# Redesigning a minibinder against a response regulator

The target was a Cyanophyceae response regulator with CheY-like receiver, AAA-type ATPase, and DNA-binding domains, possibly represented here by just one domain.

Target sequence: MNDKLVLVVDDEITVREVVQICLEDLGGWRVLLAPSAQEGLKLAATEQPDAIVLDISMPGMDGFAFLDRLKKNPQSQSIPVVLLTAKALWFTPHQLQQLEVAGAISKPFNSLTLSQMIATMLGWE

Starting binder sequence: MKIIYKEGDKIIVNGVIIYGNEIIFEDEIIGEELVEIFESLNIPYIEKNKKIRAKKIPKRYILFIAYHLLVLFEELENQ

The predicted pose of the binder on its target:
């Protein structure tokens, strides 16, 4: 269960660095970082991670466009997504189902429990 | 409002001082949280007299510690 590869897509360097520690050092997973939706789409297709952690409020290409493109690409369409966003409380369960994401975690998040929360949402461990 | 700022070689998060390989705090709850962080990250430390001292706090963990403290203070403020 510790052989997971997780792609983190977030434009904030501080968040990417903190989340990497949460998932690698505390969670025991491997992590790829993408600073933009475009880079995230590229890495999702080429590296085929076991999950994606996504901030849908990134500037430029927003996270909704990211999700749509993930689903349309056979190389990435089955990769589960967990949202990590300041807008998590704006989503009803119905809206989350429409987005086909495994769950949503609000920013700010608990750094000590983040990996466990993600694992629970994904049915890992 | 919580503030992270640098004052010389110190990083200060709402009264918690991170300086070199030491963290100085005023509140037992903050101390307990810092101990949990150090144990979770496997950083050897001594905690005494409202101070945590390590032989080395890896630089990559300084940002993590500061972020966690910021979130913790925000949670306490909202209670």
């Amino acid at each position: 269960m510790n052989d997971k590869l997780v792609l983190v897509v977030d434009d904030e360097i501080t968040v990417r660095e903190v989340v990497q520690i949460c998932l690698e050092d505390l969670g025991g997973w491997r992590v790829l970082l993408a600073p933009s939706a475009q880079e995230g789409l590229k890495l999702a297709a080429t590296e085929q991670p076991d999950a994606i952690v996504l901030d849908i409020s990134m500037p430029g290409m927003d996270g909704f466009a990211f999700l749509d493109r993930l689903k349309k690409n056979p190389q990435s369409q089955s990769i589960p997504v967990v949202l990590l966003t300041a807008k998590a409380l704006w989503f009803t369960p119905h809206q989350l189902q429409q987005l086909e994401v495994a769950g949503a975690i609000s920013k700010p998040f608990n750094s000590l429990t983040l990996s466990q929360m993600i694992a629970t949402m994904l049915g890992w461990e | 409002m919580k503030i992270i700022y640098k004052e010389g070689d110190k990083i200060i998060v709402n009264g918690v001082i991170i300086y070199g390989n030491e963290i100085i705090f005023e509140d037992e709850i903050i101390g307990e949280e810092l101990v949990e962080i150090f144990e979770s990250l496997n950083i050897p430390y001594i905690e005494k007299n409202k101070k945590i001292r390590a032989k080395k706090i890896p630089k990559r963990y300084i940002l993590f510690i500061a972020y966690h403290l910021l979130v913790l203070f925000e949670e306490l403020e909202n209670q």

All structures and effects below were computed, and none was confirmed by experiment.

## Step 1: E to K at position 36, I to V at 37, V to A at 71

Here is what these three swaps did to the binder: they raised its predicted affinity. On binder helix 1, V37 still rested against target L112, while K36 only grazed that leucine, which E36 had packed against. On helix 2, A71 kept the contact with target P108. Binder E74 now reached the proline too, and binder L63 drew away from target T14 and E17.

The smaller side chains may have let the helices settle differently, but no single swap could be credited. This variant became the parent, the design on which further swaps were made.

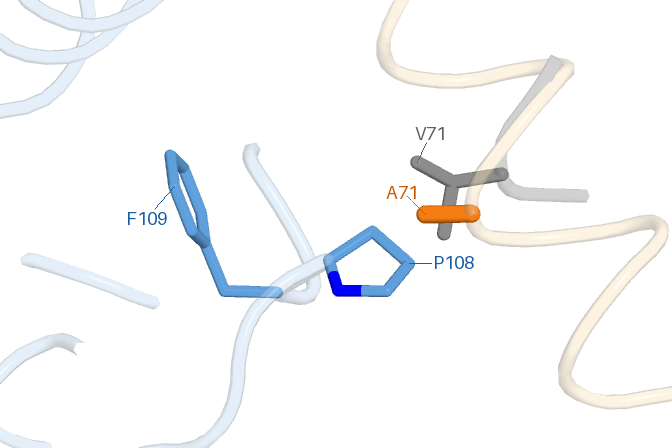
V to A at position 71 beside target P108 and F109, with the old side chain gray, the new one orange and target residues blue. These views use one predicted model apiece and draw its polar contacts as dashes; only those that persist from model to model count as bonds in the text.

## Step 2: L to K at position 63, F to L at 64

The thing to know about this pair on helix 2 is that it strengthened the modelled interaction. L63 had only brushed target E17 and V18, whereas K63 formed a salt bridge with E17. F64 had spread across target I21, C22, L26, S111 and L112, and L64 kept just I21 and S111.

The charge pair may have helped, or leucine may have fitted this largely nonpolar patch more comfortably than a ring. Both swaps were carried forward.

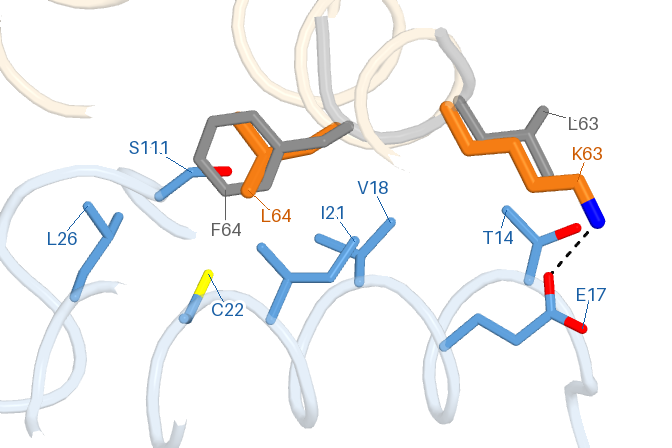
F to L at position 64 and L to K at 63, with target T14, E17, V18, I21, C22, L26 and S111.

## Step 3: S to I at position 40, L to F at 64

Modelled with the target, this variant seemed a weaker binder than the parent. On helix 1, I40 pressed against target L26 and L112, which serine had hardly reached. F64 regained its broad footprint, but binder L41 lost target L26.

Two enlarged side chains converging on the same leucines may have crowded each other, so touching more of the target need not mean fitting it better. The parent was kept.

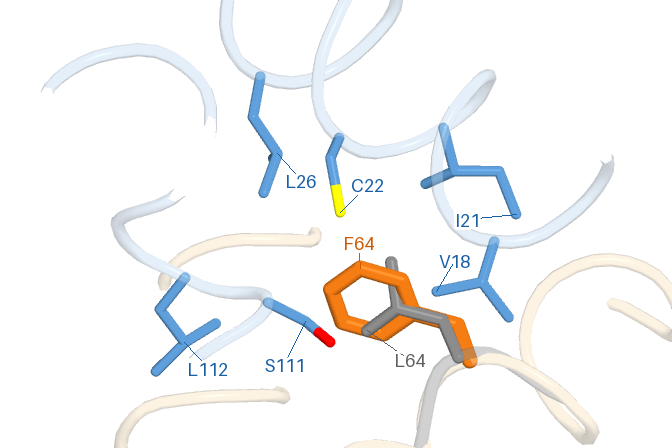
L to F at position 64 among target V18, I21, C22, L26, S111 and L112.

## Step 4: I to E at position 29, S to A at 40, E to L at 74

The predicted effect of these swaps on binding was about nil. Position 29, on helix 1, made no lasting target contact with either side chain. A40 skimmed target L26 and L112 as serine had, and on helix 2, L74 lay against target P108 as glutamate had. A more hydrophobic neighbour for the proline brought no evident benefit, and the parent stayed.

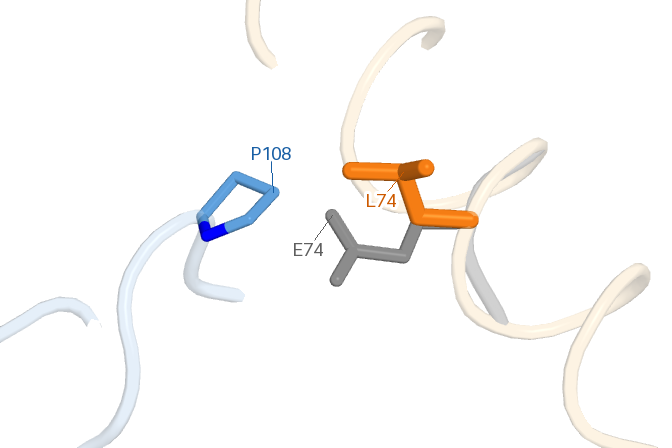
E to L at position 74 next to target P108.

## Step 5: K to R at position 6, I to V at 52, I to Q at 62

With these swaps, binding was expected to fall far below the parent's. Binder positions 6 (strand 1), 52 (strand 6) and 62 (helix 2) had no persistent target contact before or after. Binder R60 even gained packing with target I21 and a salt bridge to target E24.

The contacts did not explain the loss. One possibility is that the isoleucines supported the binder's own fold. The swaps were dropped.

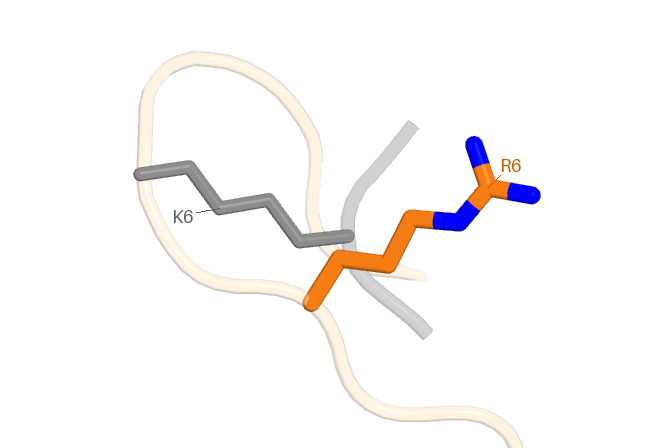
K to R at position 6, with the old binder laid onto the new pose and no target residue near enough to draw.

## Step 6: V to F at position 37, Y to D at 61

What this pair did was lower predicted affinity sharply. In the parent, V37 had touched target L112, while Y61 on helix 2 had lain against target I21 and hydrogen-bonded to target D25. The variant could not be placed reliably, so its contacts were unknown.

Phenylalanine may have been too bulky, and aspartate would have brought a negative charge near the acidic target D25. Neither was kept.

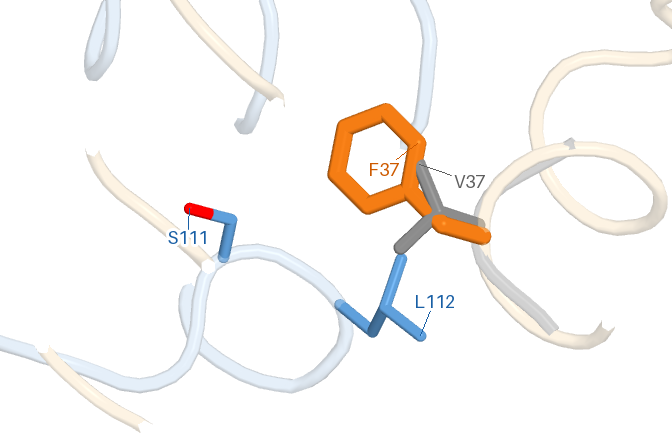
V to F at position 37 near target S111 and L112, with the variant laid onto the parent's pose.

## Step 7: S to A at position 40, R to K at 60, E to L at 74

The main point about these swaps is that they left the modelled interaction much as it was. On helix 2, K60 preserved the arginine's salt bridge to target D25, suggesting that either positive side chain could serve. A40 remained at the fringe of target L26 and L112, and L74 kept the contact with target P108. The parent was unchanged.

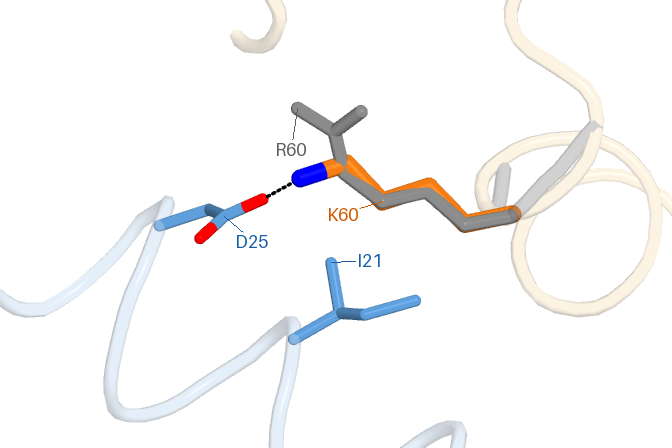
R to K at position 60 beside target I21 and D25.

## Step 8: Y to H at position 61, L to V at 70

In the computed complex, this variant appeared to bind more weakly. H61 kept the hydrogen bond to target D25 but lost the tyrosine's packing against target I21. Further along helix 2, V70 no longer held target P108 as leucine had.

Binder R60 picked up target I21 and a salt bridge with target E24, apparently without compensating. Either shortened side chain could have cost useful nonpolar contact, and both were discarded.

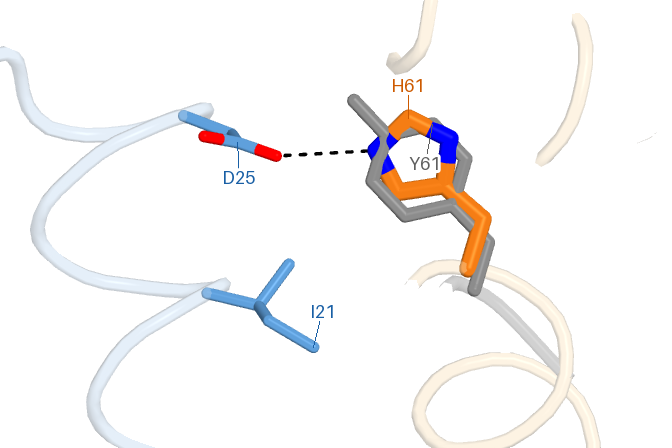
Y to H at position 61 with target I21 and D25.

## Step 9: K to N at position 63, A to Y at 71

The computed effect of this pair on binding was favorable. N63 gave up the salt bridge to target E17 and settled against target T14. Where A71 had touched only target P108, Y71 covered P108, F109 and N110 and hydrogen-bonded to N110. Binder L64 also gained target V18, while binder H68 gained target N110 and a hydrogen bond to the backbone of target S111.

Tyrosine plausibly suited this target loop by offering both a broad ring and a polar tip, though its effect was not isolated. The variant became the new parent.

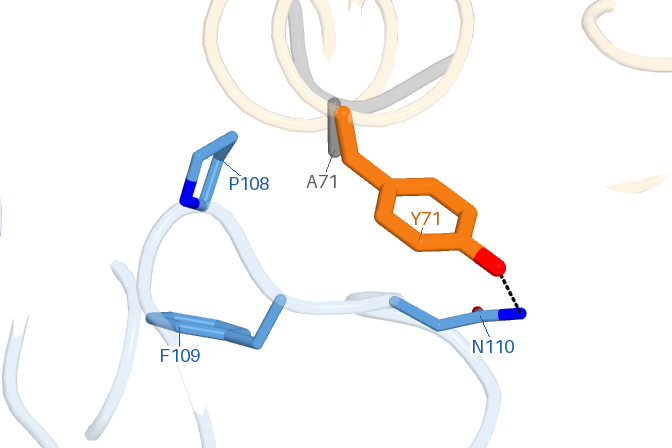
A to Y at position 71 beside target P108, F109 and N110.

## Step 10: L to F at position 41, Y to F at 61, N to Q at 63

After these swaps, binding was expected to stay roughly level with the parent's. On helix 1, F41 added target I21 and D25 to the leucine's contact with target L26. F61 kept target I21 but, lacking a hydroxyl, lost the hydrogen bond to D25. Q63 stayed on target T14.

The hydrogen bond may have been dispensable, or the extra packing may have offset its loss. The parent was retained.

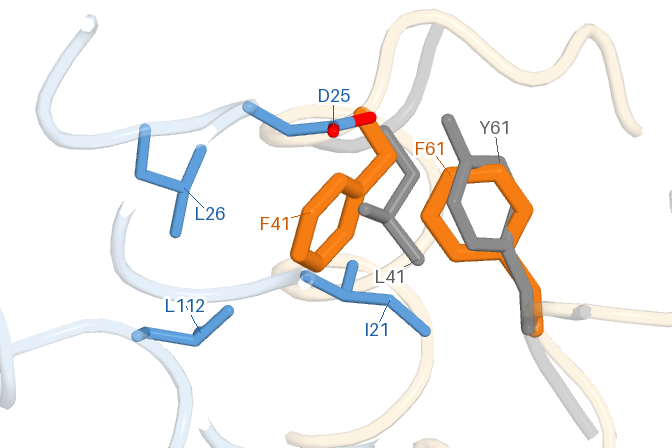
L to F at position 41 and Y to F at 61, with target I21, D25, L26 and L112.

## Step 11: S to N at position 40, L to E at 64

Here is what these swaps did: they greatly reduced predicted affinity. N40 leaned on target L112, which serine had only skimmed. E64 kept target I21 and hydrogen-bonded to target S111, but lost the leucine's contact with target V18. Binder H68 traded packing against S111 for a further hydrogen bond to it.

Burying a carboxylate among hydrophobic residues strips away its water, a cost the new bonds probably could not repay. Neither swap went forward.

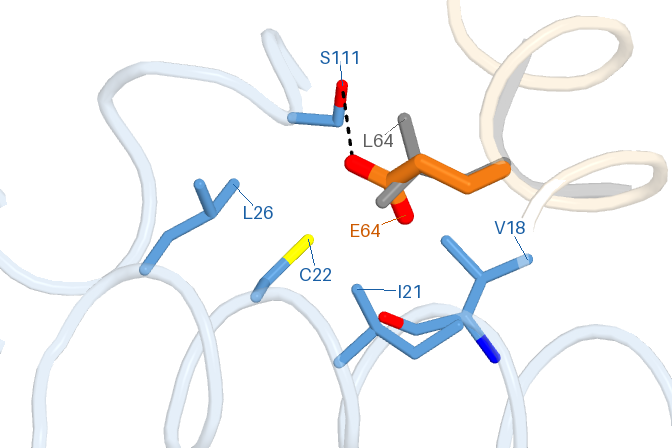
L to E at position 64 among target V18, I21, C22, L26 and S111.

## Step 12: G to K at position 20, Y to V at 71

The thing to note about this pair is that it severely weakened the predicted interaction. V71 held only target P108, losing F109, N110 and the hydrogen bond. The contacts that binder L64 and H68 had gained in step 9 vanished too, although binder Y61 added packing against target D25 and binder Y67 bonded to the backbone of target F109.

This suggested that Y71 helped seat its helix. However, replacing a flexible glycine in a binder loop could also have hurt, even though neither G20 nor K20 steadily touched the target. The parent stayed.

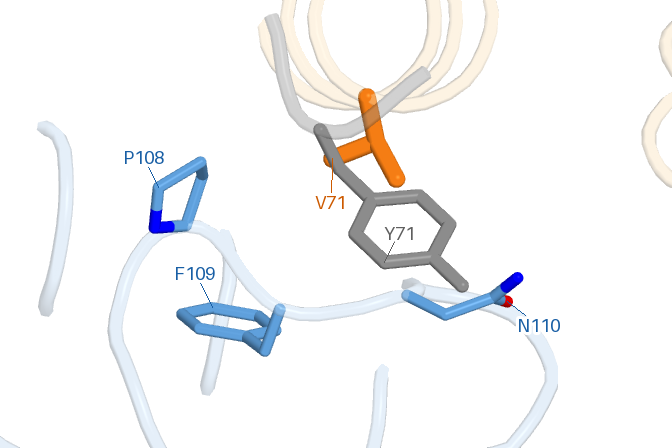
Y to V at position 71 with target P108, F109 and N110.

## Step 13: S to A at position 40, L to V at 70

As modelled, this variant looked like a weaker binder. A40 remained marginal to target L26 and L112, and V70 still reached target P108, but binder H68 lost target L112.

A40 had appeared in two neutral variants and V70 now in two poorer ones, making the shorter, beta-branched valine, a poorer helix former than leucine, the likelier cause. Both swaps were dropped.

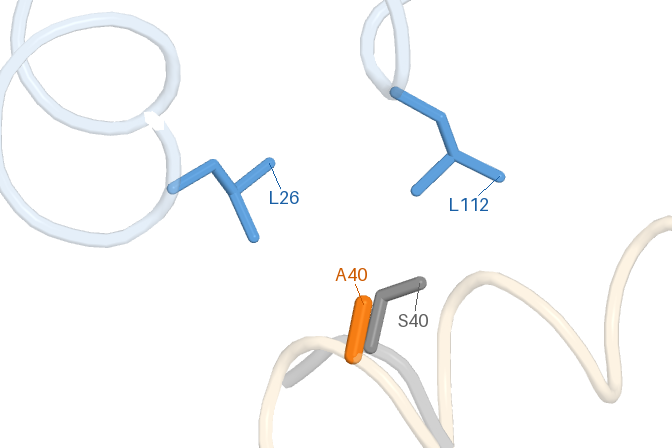
S to A at position 40 near target L26 and L112.

## Step 14: V to K at position 37, Y to M at 67

The predicted effect of these swaps was strongly unfavorable. K37 kept target L112 and, like binder H68, gained a hydrogen bond to target S111. M67 retained target V18 and F109 and added T14 and V15, but lost the tyrosine's hold on P108. Binder L41 and L70 came away from target L26 and P108, respectively.

A charge beside a leucine, or a flexible chain replacing a rigid ring, may have unsettled the packing. The parent was kept.

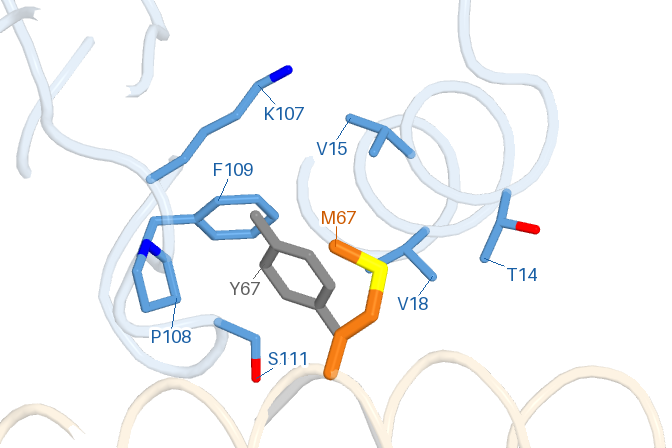
Y to M at position 67 among target T14, V15, V18, K107, P108, F109 and S111.

## Step 15: L to W at position 41, Y to T at 71

Once these swaps were made, binding was expected to drop steeply relative to the parent. No dependable model of the complex emerged. Tryptophan may have overfilled the space where L41 had met target L26, and threonine was probably too short to span target P108, F109 and N110 as Y71 had. Neither was adopted.

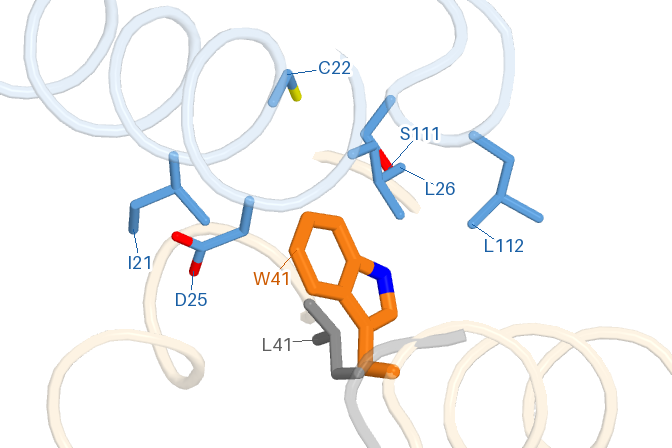
L to W at position 41, with the variant laid onto the parent's pose near target I21, C22, D25, L26, S111 and L112.

## Step 16: R to F at position 60, L to Y at 64, Y to M at 71

What these swaps did was cut predicted affinity heavily, leaving the binder's placement uncertain. F60 could not reproduce the salt bridge to target D25. Y64 put a large ring where leucine had fitted against target V18, I21 and S111, and M71 lacked the ring and hydroxyl that had served at the target loop. Any of these could have contributed, and the parent stood.

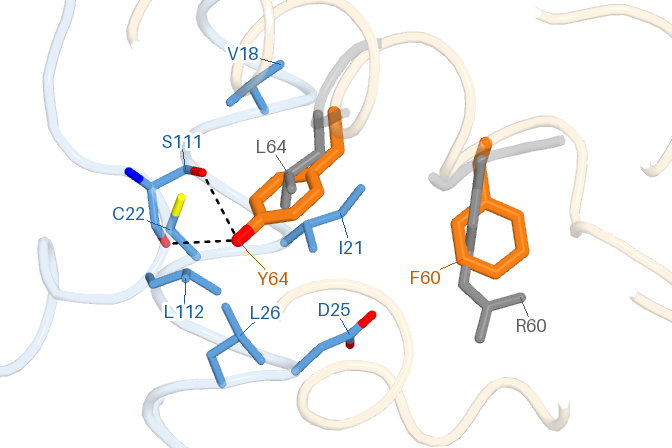
L to Y at position 64 and R to F at 60, with target V18, I21, C22, D25, L26, S111 and L112.

## The final design

The best design came from step 9 and was predicted to bind far better than the start. It carried K36 and V37 from step 1, L64 from step 2, and N63 and Y71 from step 9.

Final sequence: MKIIYKEGDKIIVNGVIIYGNEIIFEDEIIGEELVKVFESLNIPYIEKNKKIRAKKIPKRYINLIAYHLLYLFEELENQ

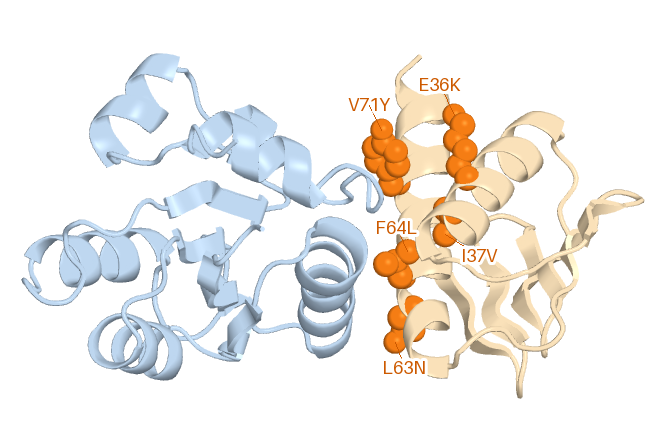
The final complex, with the target pale blue, the binder pale orange and side chains that differ from the start as orange spheres.

## What this target wanted from a binder

Because swaps always came in groups, these preferences remain inferences. Binder helix 2 carried most of the interface, and the predictions favored covering the target loop from P108 to L112. That meant tyrosines at binder positions 67 and 71, leucine at 70, and H68, never varied, bonding to the target backbone.

Against the hydrophobic target residues V18, I21, L26 and L112, the predictions favored moderately sized nonpolar side chains: leucine at binder position 64, valine at 37, and leucine or phenylalanine at 41. Near target D25 and I21, they favored a positive residue at binder position 60 and tyrosine or phenylalanine at 61. Binder positions 63 and 74 were more permissive, and 40 accepted serine or alanine.

Predicted binding suffered in variants that put charge or extra bulk at binder positions 37 or 64, tryptophan at 41, or aspartate or histidine at 61, and in those that replaced Y67, L70 or Y71. Residues outside the interface also called for care, since swaps confined to them were enough for a large predicted loss.